Variants of a minibinder against a DUF433 domain-containing protein

The target is a DUF433 domain-containing protein from the Parcubacteria group.

Target sequence: MQSLNEIITDEQTGKPTIKGTYVTTDIVIDKLADGATIEEIAQTLRITKDQIKAVLKYTLQVRQARAIYLYANNTDSRYNS

Starting binder: DDDDEERERRIEILYRIFTAATDIVEEAIERAFDNEDDDEEAQTRAIRLARVAFEMQERALEAMLEVEA

All structures and effects on binding described here are computed predictions, not measurements.

Variant 1. R51, in the binder's second helix, lies against target L32, A33 and G35. Is R51→L favourable or unfavourable for binding? Result: favourable, in the prediction. Leucine keeps only the contact with L32, while elsewhere binder E30 gains a salt bridge to target K53. This nonpolar patch probably suits a compact hydrocarbon better than a long, charged side chain. The variant becomes the baseline.

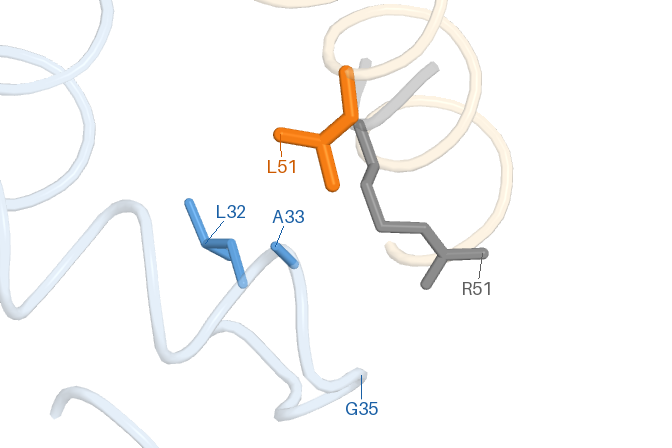
R51→L beside target L32, A33 and G35, with the old side chain gray, the new one orange and target residues blue. Here and below, any dashes link polar atoms that lie close in one sampled model; the text goes by what most predictions agree on, which may be fewer bonds.

Variant 2. Binder T22 touches target L60, L61 lies along target R63, R66 and A67, and M64 meets target L70 and Y71. Does T22→M + L61→V + M64→T do anything to binding? Result: yes, it is predicted to weaken it. M22 still meets L60, but V61 reaches only L70, and T64 trades Y71 for N74. The shorter side chains may cover the target helix less well, though no change is tested alone. The baseline stays.

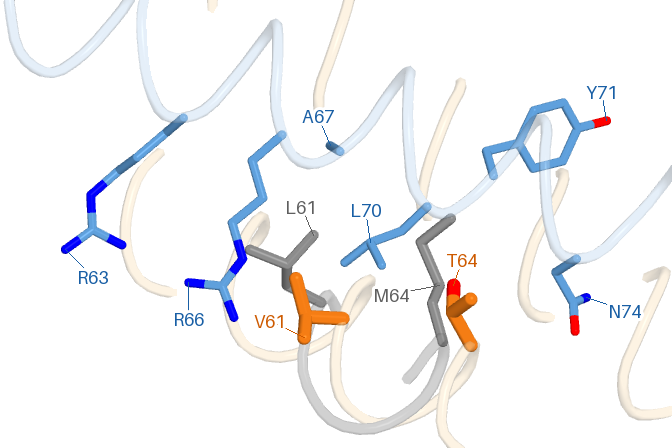
L61→V and M64→T near target R63, R66, A67, L70, Y71 and N74.

Variant 3. I11, in the binder's first helix, rests on target Y71 and N74. Does I11→N make the binder stick better? Result: no, predicted binding stays roughly where it was. Asparagine keeps both neighbours and hydrogen-bonds to N74 and the backbone of Y71. Those bonds may merely repay the cost of taking a polar group out of water. I11 is retained.

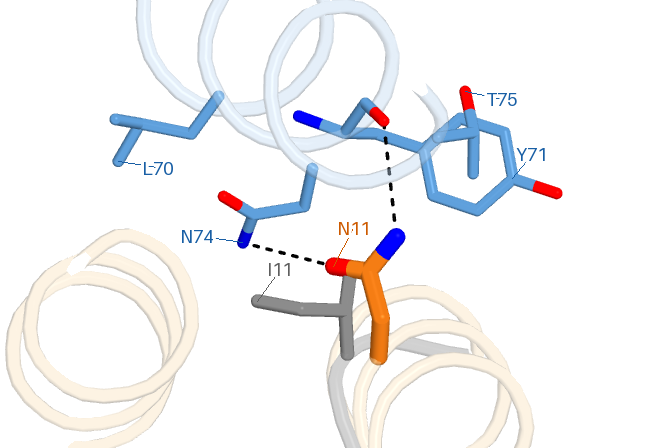
I11→N beside target L70, Y71, N74 and T75.

Variant 4. Binder F33 nestles among target I38, K49, I52, K53 and L56. Would F33→L help or hinder binding? Result: it hinders it greatly in the model. Leucine reaches only I38 and K53. The site, lined partly by the hydrocarbon stems of lysines, seems to need the size of an aromatic ring. The change is dropped.

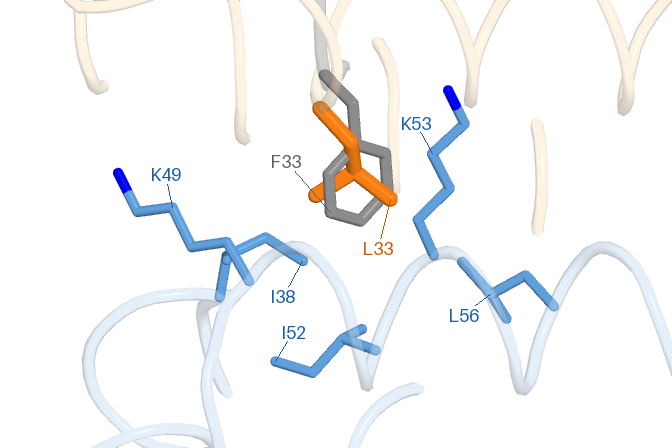
F33→L among target I38, K49, I52, K53 and L56.

Variant 5. Binder Y15 covers target A67, I68 and Y71. Does Y15→F affect binding at all? Result: not really, it is computed to be neutral. Phenylalanine covers the same residues, suggesting that the ring does the work and the hydroxyl adds little. The baseline keeps Y15.

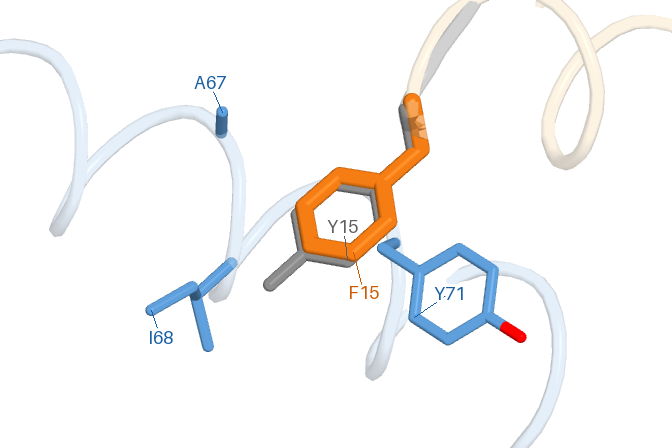
Y15→F against target A67, I68 and Y71.

Variant 6. Binder F18 spans target R63, Q64 and A67. Does F18→I tighten the binder's grip? Result: no, predicted binding gets worse. Isoleucine holds on to A67 alone, and binder E12 loses its hydrogen bond to target Y71. A flat ring probably lies across the arginine and glutamine side chains in a way that a short, branched residue cannot. F18 stays.

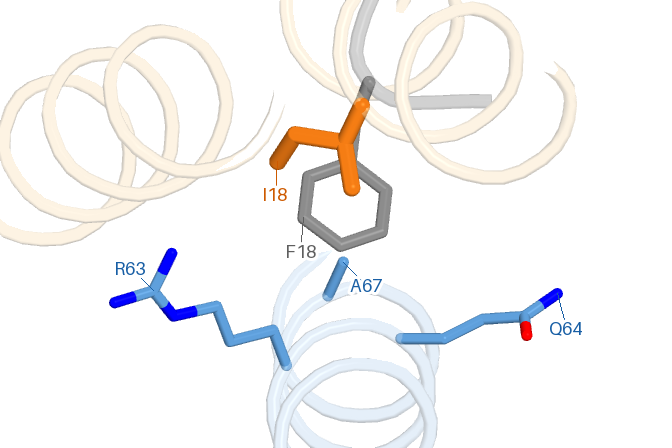
F18→I beside target R63, Q64 and A67.

Variant 7. Binder V25, within the first helix, touches target L60. Is V25→P favourable or unfavourable? Result: unfavourable for modelled binding. Proline still touches L60, but contacts shift along the helix: binder T22 and E26 gain hydrogen bonds, while E26 leaves target L60 and F33 leaves target I52. Proline lacks the backbone NH that a helix uses, so distortion is a likely cause. The change is discarded.

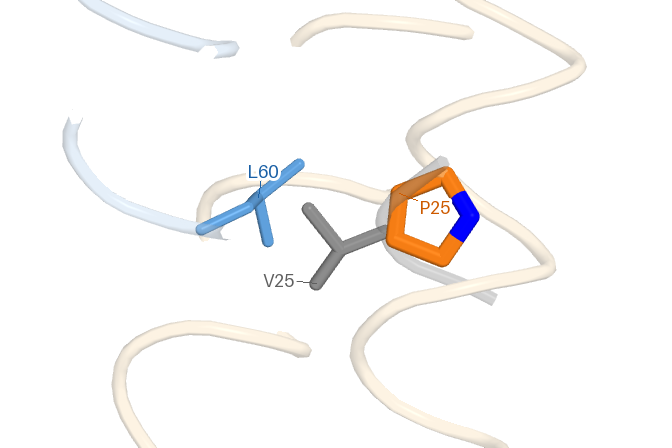
V25→P next to target L60.

Variant 8. Binder E12 hydrogen-bonds to target Y71, L51 touches target L32, and M64 meets target L70 and Y71. Does E12→Q + L51→K + M64→K have any effect? Result: yes, predicted binding is far weaker. The binder can no longer be placed reliably, so its new contacts are unknown. Putting lysines against nonpolar patches is a plausible cause, but the changes cannot be separated. None is kept.

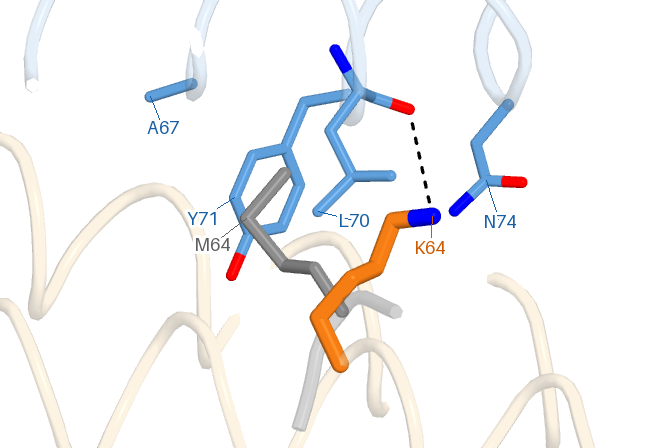
M64→K with target A67, L70, Y71 and N74.

Variant 9. Binder F54 lies over target L56, T59, L60 and R63, E58 forms a salt bridge with R63, and L65 meets target L70. Does F54→L + E58→D + L65→A improve binding? Result: no, the prediction is about the same. L54 keeps L60 and a backbone hydrogen bond to R63, D58 touches R63 without the salt bridge, and A65 only grazes R66 and L70. The thinner contacts do not explain the outcome, and opposing effects may be cancelling. The baseline is unchanged.

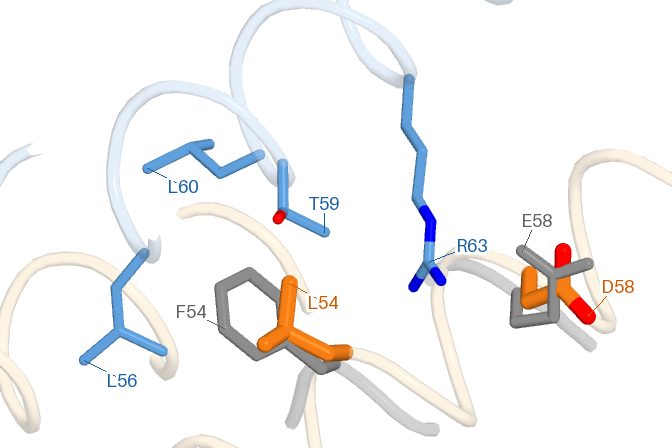
F54→L and E58→D near target L56, T59, L60 and R63.

Variant 10. Back at binder Y15, which covers target A67, I68 and Y71, is Y15→W good or bad for binding? Result: neither, it looks neutral in the model. Tryptophan meets the same residues. The site appears to accept any of these aromatic rings without rewarding extra size. Y15 remains.

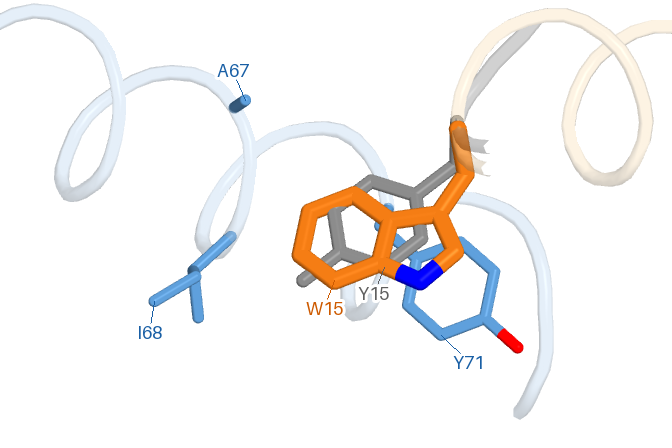
Y15→W against target A67, I68 and Y71.

Variant 11. I47, in the binder's second helix, sits against target L32 and I38. Does I47→L matter for binding? Result: yes, it is predicted to weaken it. Leucine touches the same residues, and binder Q57 even gains a hydrogen bond to target R63, so the contacts do not explain the loss. Isoleucine's branching may simply fit better. I47 is kept.

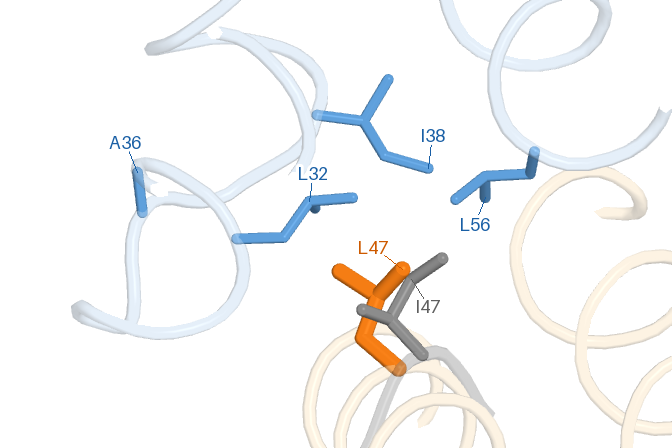
I47→L among target L32, A36, I38 and L56.

Variant 12. Binder E58 pairs with target R63 through a salt bridge. Does E58→D, on its own, make the binder hold on better? Result: yes, it improves predicted binding. Aspartate keeps the salt bridge, and some contacts elsewhere disappear, so the gain has no clear source. A shorter side chain may give up less freedom on pairing, although in variant 9 it formed no such bridge. This is the new baseline.

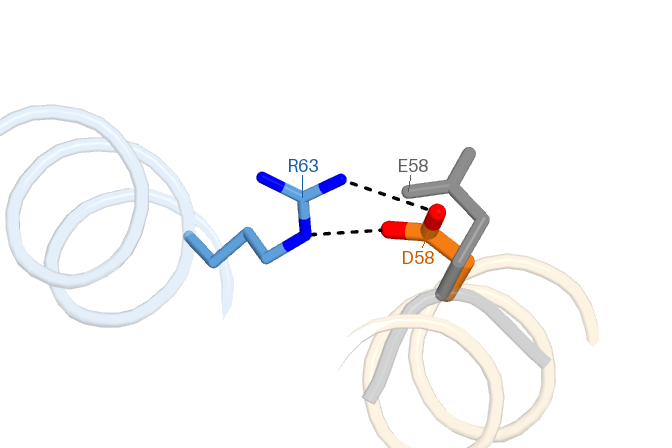
E58→D facing target R63.

Variant 13. Binder E8 brushes target N74 and T75, Q43 touches target I38 and hydrogen-bonds to its backbone, and F54 covers target L56, T59, L60 and R63. Is E8→R + Q43→V + F54→L favourable or unfavourable? Result: unfavourable, by prediction. R8 comes close to the like-charged target R78, V43 loses the hydrogen bond and hardly reaches I38, and L54 loses L56. Any of these could contribute, though F54→L was tolerated in variant 9. The baseline stands.

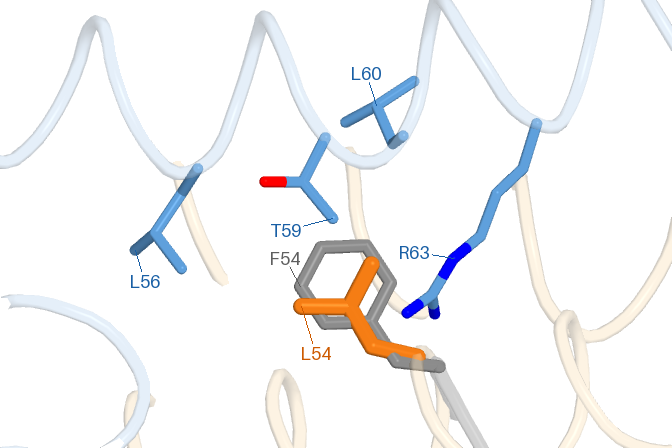
F54→L over target L56, T59, L60 and R63.

Variant 14. Binder E8 has only glancing contact with target N74 and T75. Does E8→R alone do anything to binding? Result: not really, it is modelled as neutral. Here arginine just skims T75. This suggests that the loss in variant 13 came from the other changes or from their combination with this one. E8 stays.

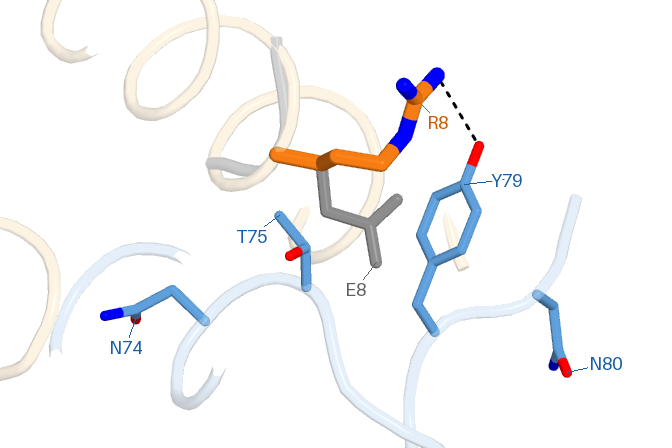
E8→R near target N74, T75, Y79 and N80.

Variant 15. Binder R7, early in the first helix, only grazes target N74. Does R7→Q strengthen the attachment? Result: no, computed binding is essentially unchanged. Glutamine makes no lasting contact with the target, as might be expected at the fringe of the interface. The change is not adopted.

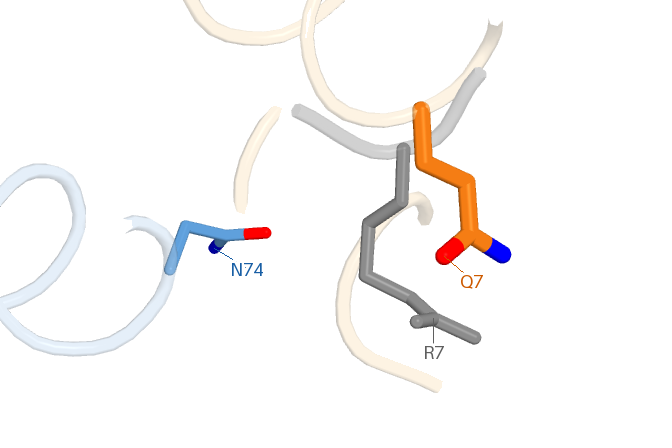
R7→Q near target N74.

Variant 16. Binder A32, next to F33, just brushes target I38. Would A32→E be a help or a hindrance? Result: a large hindrance to predicted binding. Glutamate finds no stable partner on the target, and binder Q43 loses its side-on contact with I38. These shifts hardly explain so large a loss, but a bigger, charged residue may disturb how the binder's helices sit together. A32 is retained.

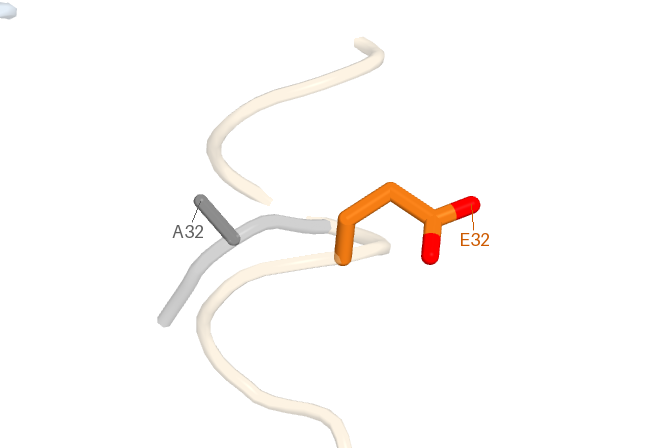
A32→E, with the old binder laid onto the new pose and no target residue near enough to draw.

Variant 17. Binder I11 meets target Y71 and N74, L51 meets target L32 and A33, and F54 covers target L56, T59, L60 and R63. Does I11→W + L51→F + F54→M alter binding? Result: yes, it weakens it sharply in the prediction. W11 adds target L70 and F51 adds target I29, but M54 keeps only R63, and binder M64 loses target Y71. Crowding by the new rings or the uncovered patch around L60 could be responsible. All are dropped.

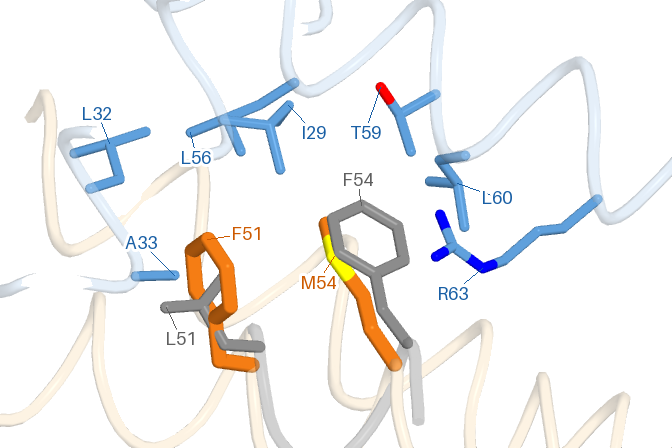
F54→M and L51→F near target I29, L32, A33, L56, T59, L60 and R63.

Variant 18. Binder I11 rests on target Y71 and N74, F33 sits among target I38, I52, K53 and L56, and A60 makes no lasting target contact. Does I11→M + F33→Y + A60→L make the binder stick better? Result: yes, predicted binding improves. M11 keeps the same neighbours, and binder L60 stays clear of the target. Y33 gives up I52 and L56, but lies against I38, K49 and K53 and hydrogen-bonds to the backbone of both lysines. That anchoring is a plausible reason, though no variant isolates it. All these changes are carried forward.

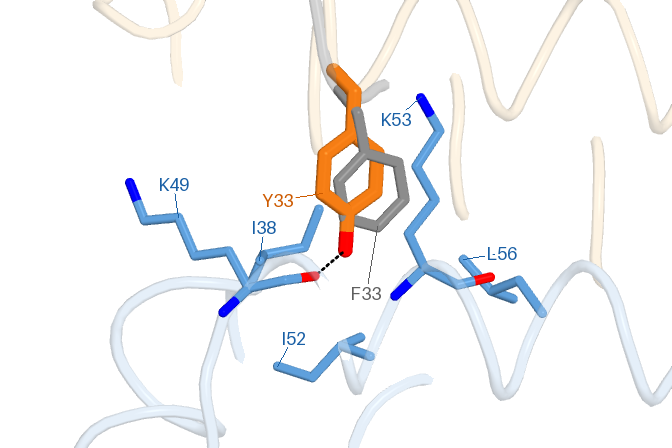
F33→Y among target I38, K49, I52, K53 and L56.

The best design overall carries I11→M + F33→Y + R51→L + E58→D + A60→L. It is predicted to bind far better than the start, with a confidently modelled interface.

Final binder: DDDDEERERRMEILYRIFTAATDIVEEAIERAYDNEDDDEEAQTRAIRLALVAFEMQDRLLEAMLEVEA

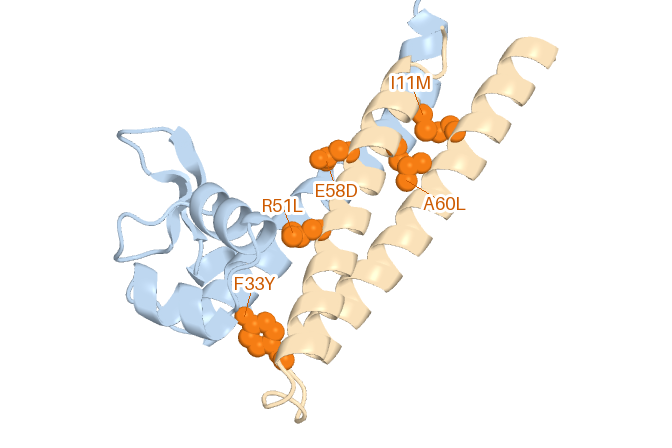
The final complex, with the target pale blue, the binder pale orange and the side chains that differ from the start as orange spheres.

The predictions favour a mostly nonpolar binding face with well-placed aromatic rings. Binder position 33 wants a ring beside target I38, K49 and K53, with tyrosine in the best design. Position 18 prefers phenylalanine to isoleucine across target R63, Q64 and A67, while position 15 accepts tyrosine, phenylalanine or tryptophan. Near target L32, the favoured residues are isoleucine at 47 and leucine at 51, and target R63 is better matched by aspartate than glutamate at 58. Binder F54, L61 and M64 cover the target helix from T59 to L70, though they were changed only in combinations. Positions 7, 8 and 11 tolerate some variation. The predictions argue against shrinking the rings at 18 and 33, proline at 25, glutamate at 32 and, less certainly, positive charge against the nonpolar patches at 51 and 64.